The binder covered a largely hydrophobic surface on a Staphylococcus HTH LytTR-type domain-containing protein, where an exposed strand edge ran beside helices rimmed with lysines and arginines.

Target sequence: MKVNCYFNQDEEDERVEIYAKDASQKIKEIIACAEQDETLTTLTGKNQYQRVFQVPIEEVLQIKAENKKLYAWTSTQCLHISKPLYELEEILPHYFIRISKSEILNIRNIKYLSVGANGMIHITLTHGEATYSSRRYLKKLKARLKL

Starting minibinder: GMRVESVTLEDGVLTIRMLAAPASDDELRRYLAEALDLAERERERAAAAGLALELRVPFEMVPESELNQ

A model of the two together, with the target as the first chain:
Amino acid sequence: MKVNCYFNQDEEDERVEIYAKDASQKIKEIIACAEQDETLTTLTGKNQYQRVFQVPIEEVLQIKAENKKLYAWTSTQCLHISKPLYELEEILPHYFIRISKSEILNIRNIKYLSVGANGMIHITLTHGEATYSSRRYLKKLKARLKL
Amino acid sequence: GMRVESVTLEDGVLTIRMLAAPASDDELRRYLAEALDLAERERERAAAAGLALELRVPFEMVPESELNQ
């Protein structure tokens, strides 16, 4: 295993970048070690080039399940997350709320709500993306907000 | 805290602007739930009056000092 280390006293954010074909046992141990100190504050995932990133959880805008895979979205990245949705619900900060069976939203990024005449809820995020919850799901959403 | 900043009606859209300064994640969750309750009540009230309004609830995070202005 080749290791390159770069140290800069002006560096404000630490990161680990892993380049590998597969997650060997040693690579899994390195990931576990890196996540142990920040499992409540960071999220690890892979981009479209299979490059591994560890991002601060507060930078995650939403987490969506698509085609049986889970993706975390930031303003600049879309990362495939290997953890299942139910596990993420257990470890995410309380400002992450499940808004549908396949989507978790960072409510600190909500810009406004709109409710159509039919009662459909549309949610607009700080970065201009919109998502929504159905009228029927509204009761479940309100109950989750109170937990 | 949280308060209603303004209420406007324009072109069939009722806009209820909310300012919020939550001190914790639990307060943020509670304030969002309150904003949803408000929107639901106002939509129901409009429907009972025969109006098909769209409701918009801007939910703006602000420093607590701006709530006291």

All structures and binding outcomes here were predicted, not measured. The binder laid its first helix across this surface and paired its third strand with the target's K111 to V115. Residues numbered up to 69 are the binder's, and all higher numbers are the target's.

The first candidate combined D25V and L53Y. D25 had touched the target's H94 and Y95 and formed a salt bridge with R108, while L53 had grazed V115 to A117. Predicted binding was on par with that of the starting design, which remained the current lead. V25 kept the packing without the salt bridge, suggesting that the charge pair was dispensable.

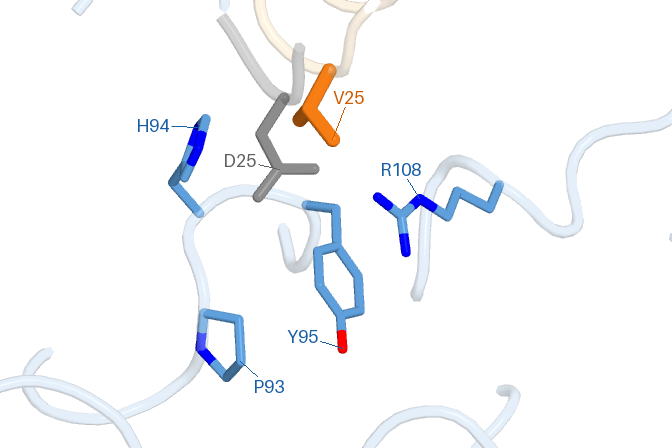
D25V beside target P93, H94, Y95 and R108, with the old side chain gray, the new orange and target residues blue. The close-ups each come from a single predicted structure, whose polar contacts are dashed; only those that persist from model to model count as bonds in the text.

L32Y and V57Q replaced a leucine lying against I107, I110, L113 and L145 and a valine backbone-paired with L113. The consequence was greatly weakened predicted binding. No reliable pose emerged, perhaps because tyrosine crowded the patch or glutamine unsettled the strand.

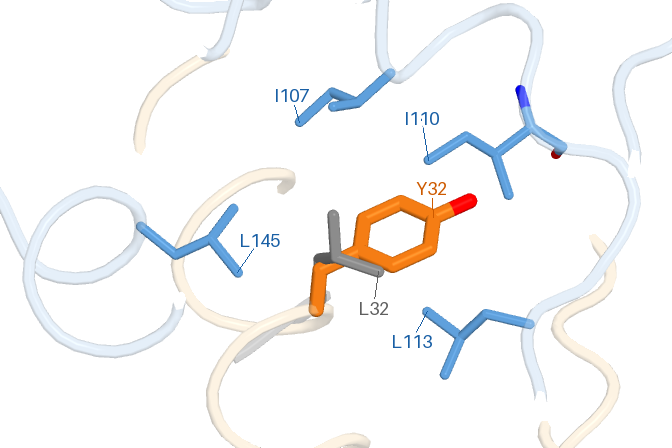
L32Y with target I107, I110, L113 and L145.

Next came R30A and L55W. R30 had no lasting contact, and L55 had paired with V115's backbone. Predicted affinity held steady. W55 paired with A117 instead and F59 with L113, so a shifted strand pairing apparently served about as well.

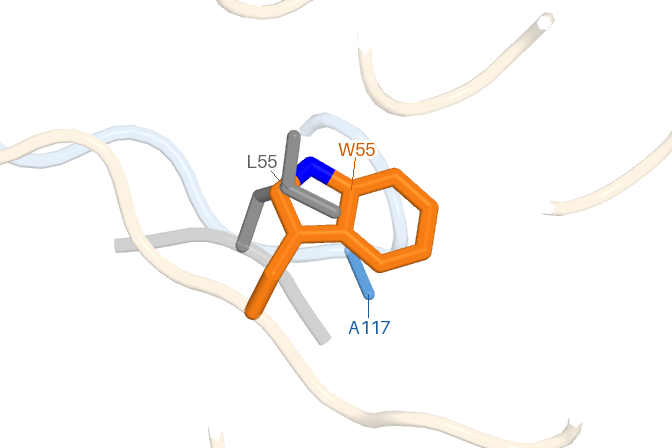
L55W near target A117, with the old binder laid onto the new pose.

A39M and L55M changed two neighbors of V115, one touching it from the helix, the other bonded to its backbone. Modelled binding was stronger, and this candidate became the current lead. M39 reached L113, S114 and V115, while M55 added packing against V115 to its backbone bond. Long, flexible methionines probably filled spare room, though neither was tested alone.

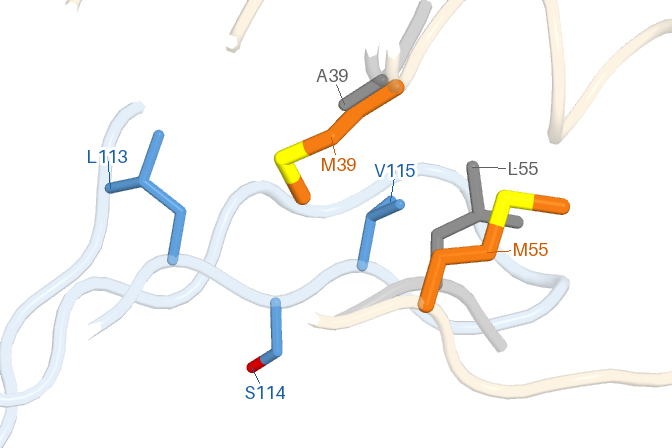
L55M and A39M with target L113, S114 and V115.

D25E and L53Y altered the aspartate contacting Y95 and R108 and the leucine skimming V115 to A117. The result was weakened predicted binding. E25 touched H94 and Y95 without the salt bridge, and Y53 found no steady partner. Losing that bridge had been tolerated earlier, so it explained little.

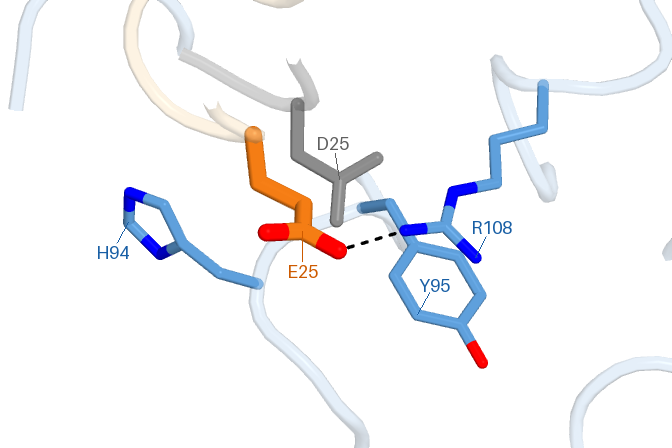
D25E with target H94, Y95 and R108.

D25E, again beside Y95 and R108, was then paired with P58L, at a proline brushing K111 and Y112. Computed affinity fell. E25 kept the salt bridge and L58 met Y112, but L32 and L36 both lost L113, possibly loosening the helix.

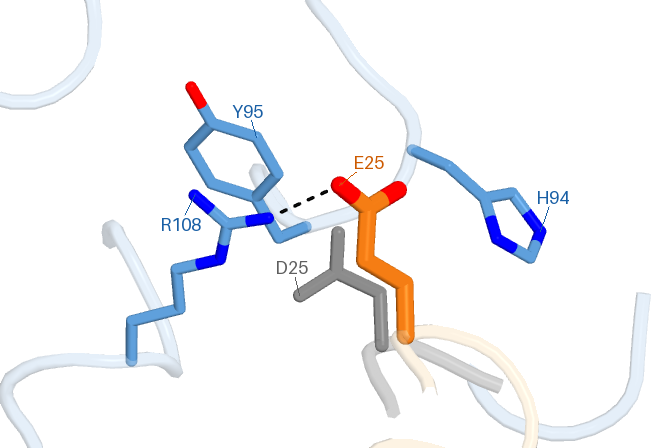
D25E near target H94, Y95 and R108.

L36H replaced a leucine nestled among L113, I121, L138, L141 and K142, and M39L the methionine spanning L113 to V115. Predicted binding was far weaker than the current lead's, with no dependable pose. Burying polar histidine was a likely cost, although the shorter reach of L39 may have contributed.

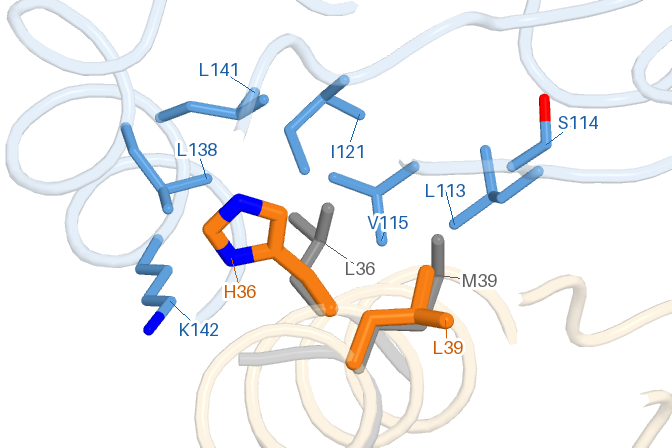
L36H and M39L laid onto the earlier pose, with target L113, V115, I121, L138 and L141.

A21R changed a residue without steady target contact, while L32I moved the branch point of the side chain touching I107, I110, L113 and L145. The consequence was greatly strengthened predicted binding, and both substitutions entered the current lead. R21 made no lasting contact and I32 touched only I107 and L145, but M39 gained I121, R43 bonded to G119's backbone, and P58 regained Y112. The binder may have seated better, though the credit could not be divided.

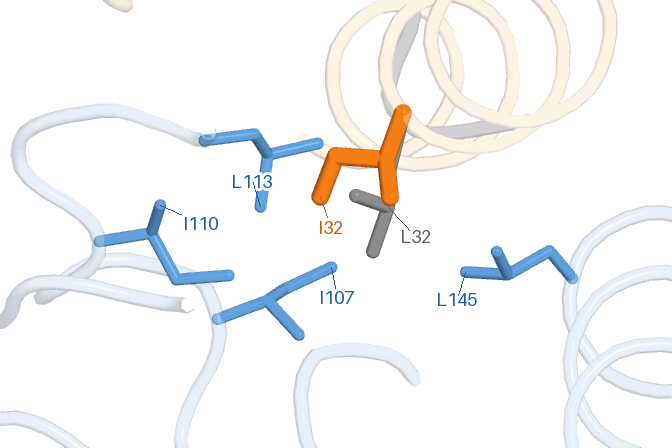
L32I with target I107, I110, L113 and L145.

A33L enlarged an alanine facing L145 and K146, and M55V shortened the methionine against V115. Expected affinity dropped. L33 added K142 and V55 still held V115, but the contacts of M39 with I121 and R43 with G119's backbone disappeared. Extra bulk at 33 may have tilted the helix.

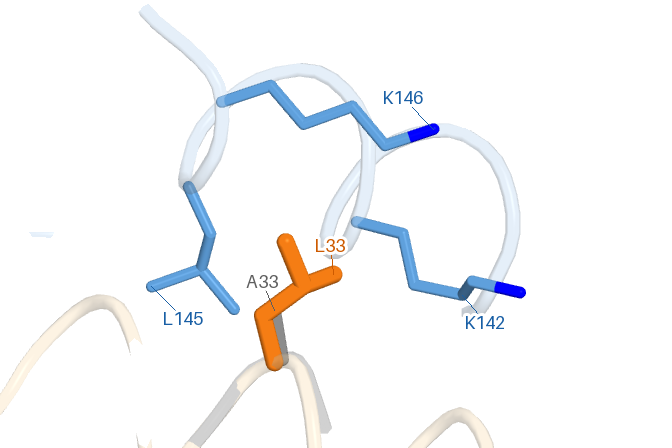
A33L with target K142, L145 and K146.

R29K came with V57F. R29 had hydrogen-bonded to the backbones of H94, R144 and L145, and V57 to that of L113. This candidate's modelled binding was weaker. F57 preserved its pairing, but K29 kept only the bond to H94, probably because lysine cannot span several carbonyls as arginine's broad tip can.

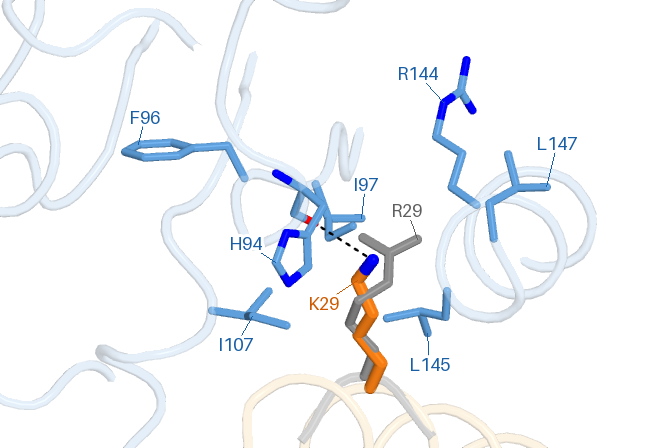
R29K with target H94, I107, R144 and L145.

D26S and L28W changed an aspartate just reaching H94 and a leucine resting on I107 and R108. Weakened binding was the predicted result. S26 had no steady contact and W28 kept both partners, while R29 lost its packing against H94. The large ring perhaps disturbed its neighbors.

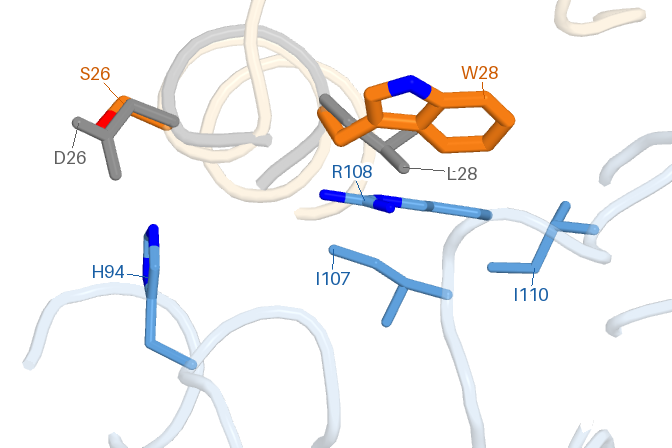
L28W and D26S with target H94, I107, R108 and I110.

I32L restored leucine at the position touching I107 and L145, and M55V again shortened V115's partner. Predicted affinity declined. L32 recovered I110 and L113, whereas V55 kept only its backbone bond. Either substitution could have been responsible, but touching more residues at one position did not ensure a better design.

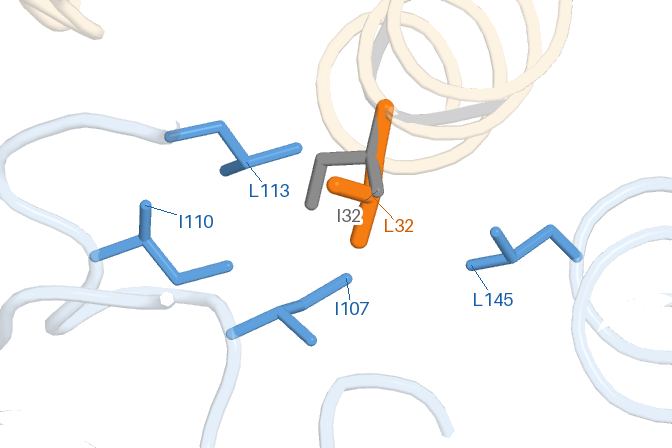
I32L with target I107, I110, L113 and L145.

D25E, at the contact with Y95 and R108, returned alongside L53F, where leucine had grazed V115. Computed binding was weaker than the current lead's. Both new residues packed more extensively, yet L28 lost R108, E40 lost L138 and R43 lost its bond to G119. Local gains seemingly came at the helix's expense.

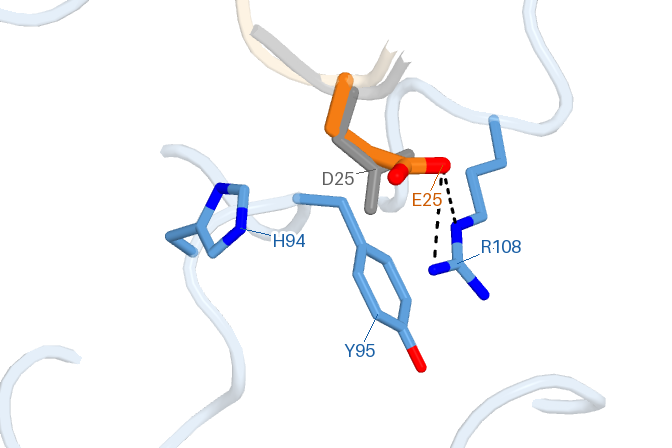
D25E beside target H94, Y95 and R108.

D37Y replaced the salt-bridge partner of K142 and K146, and M39D the methionine covering L113 to V115 and I121. The predicted consequence was sharply weakened binding, without a trustworthy pose. Removing a useful charge and burying another among hydrophobic residues were both plausible causes.

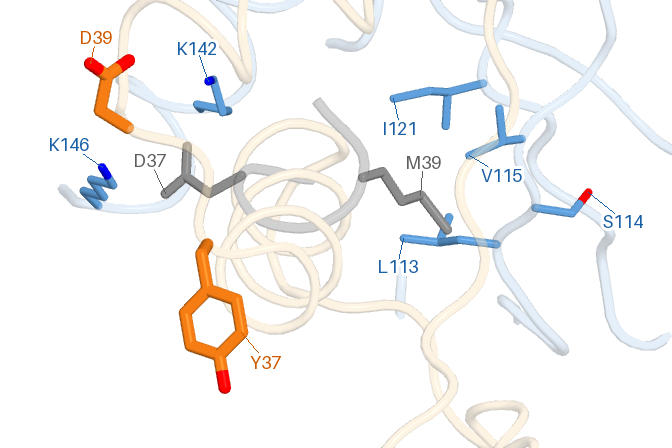
M39D and D37Y laid onto the earlier pose, with target L113, V115, I121, K142 and K146.

Another candidate joined D25E, facing Y95 and R108, to M39Q, facing L113 to V115 and I121. Modelled affinity fell steeply. E25 kept only its salt bridge and Q39 only V115. Glutamine is close to methionine in size, so its polarity was a likely problem, though D25E may have shared the blame.

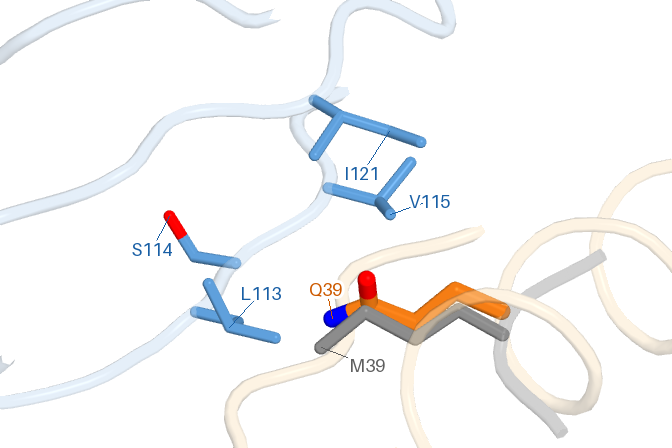
M39Q with target L113, S114, V115 and I121.

L36G removed the side chain among L113, I121, L138, L141 and K142, while F59W enlarged a residue touching L113 and backbone-paired with K111. Predicted binding was far weaker. The pose shifted, G36 scarcely reached L138, W59 lost the K111 bond, and R29 lost its bonds to R144 and L145. Glycine probably emptied the pocket and destabilized the helix.

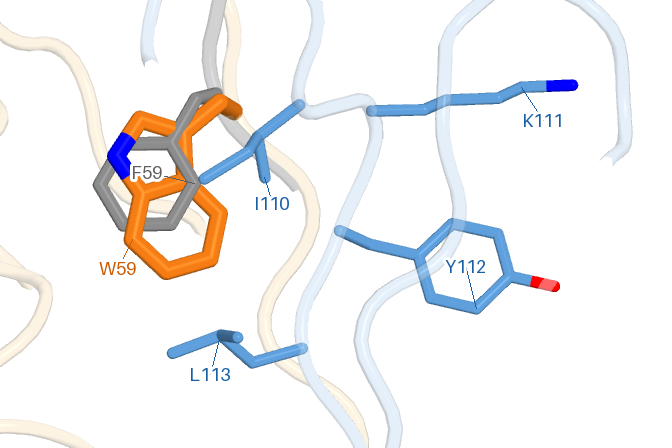
F59W with target I110, K111, Y112 and L113.

L36E changed the same pocket leucine, and R43A trimmed an arginine bonded to G119 near the like-charged R135. The result was severely weakened predicted binding. E36 kept only I121 of its old partners and formed a salt bridge with R135, apparently a poor exchange for hydrophobic burial.

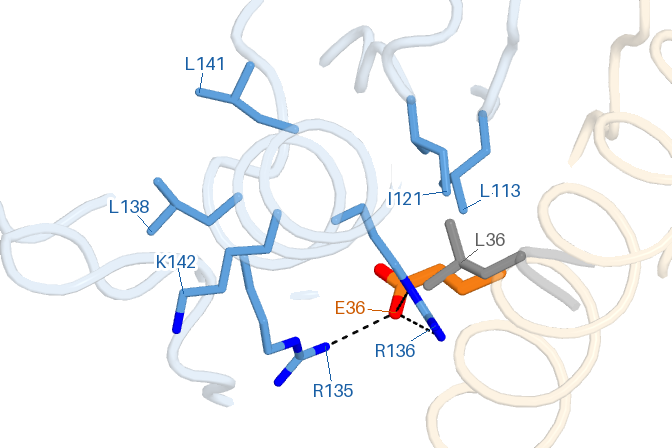
L36E with target L113, I121, R135, L138, L141 and K142.

R56P and F59L replaced an arginine lying against Y112 and the phenylalanine contacting K111 and L113. Expected affinity decreased. P56 only brushed L113 and S114, while L59 kept the K111 bond and touched I110. Proline suits strands poorly and may have distorted this one.

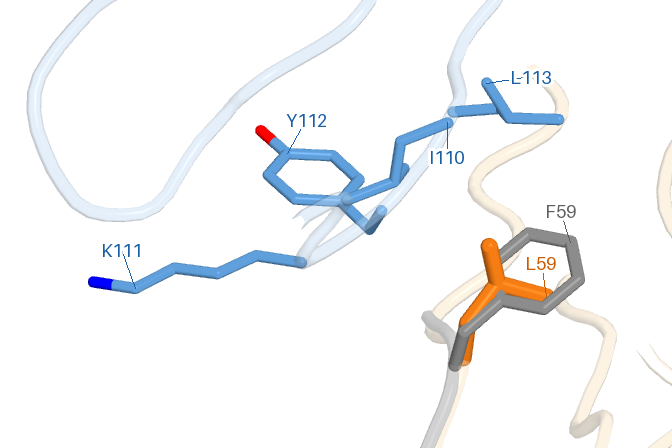
F59L with target I110, K111, Y112 and L113.

The best design carried A21R, L32I, A39M and L55M, and was predicted to bind far more strongly than the starting one.

Final sequence: GMRVESVTLEDGVLTIRMLARPASDDELRRYIAEALDLMERERERAAAAGLALEMRVPFEMVPESELNQ

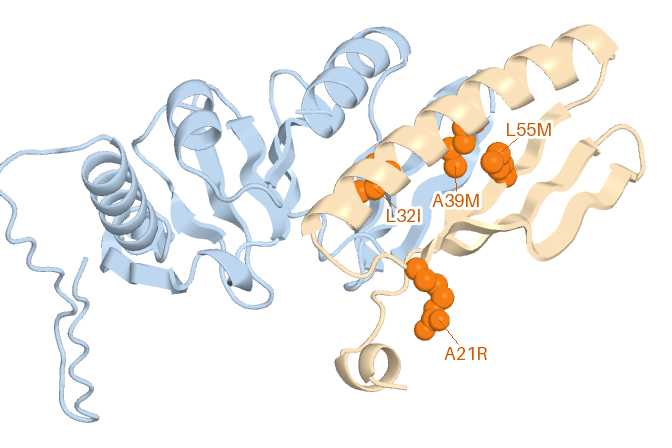
The final complex, with the target pale blue, the binder pale orange and side chains differing from the start as orange spheres.

For this target, the predictions favored a helix with a well-fitted hydrophobic face: isoleucine at binder position 32 against I107 and L145, leucine at 36 in the pocket around I121 and L138, and methionine at 39 across L113 to V115. Around that core, they favored arginine at 29 to reach backbone carbonyls, a small residue at 33, and acids at 37 and 40 facing the target's lysines. Positions 55, 57 and 59 supplied backbone pairing with the strand edge, with methionine at 55 adding packing.

Because substitutions came in pairs, these preferences remain inferences. The predictions went most strongly against candidates with polar or charged residues at 36 or 39, glycine at 36, or tyrosine at 32 together with glutamine at 57. Those with glutamate at 25, tryptophan at 28 or proline at 56 were also disfavored.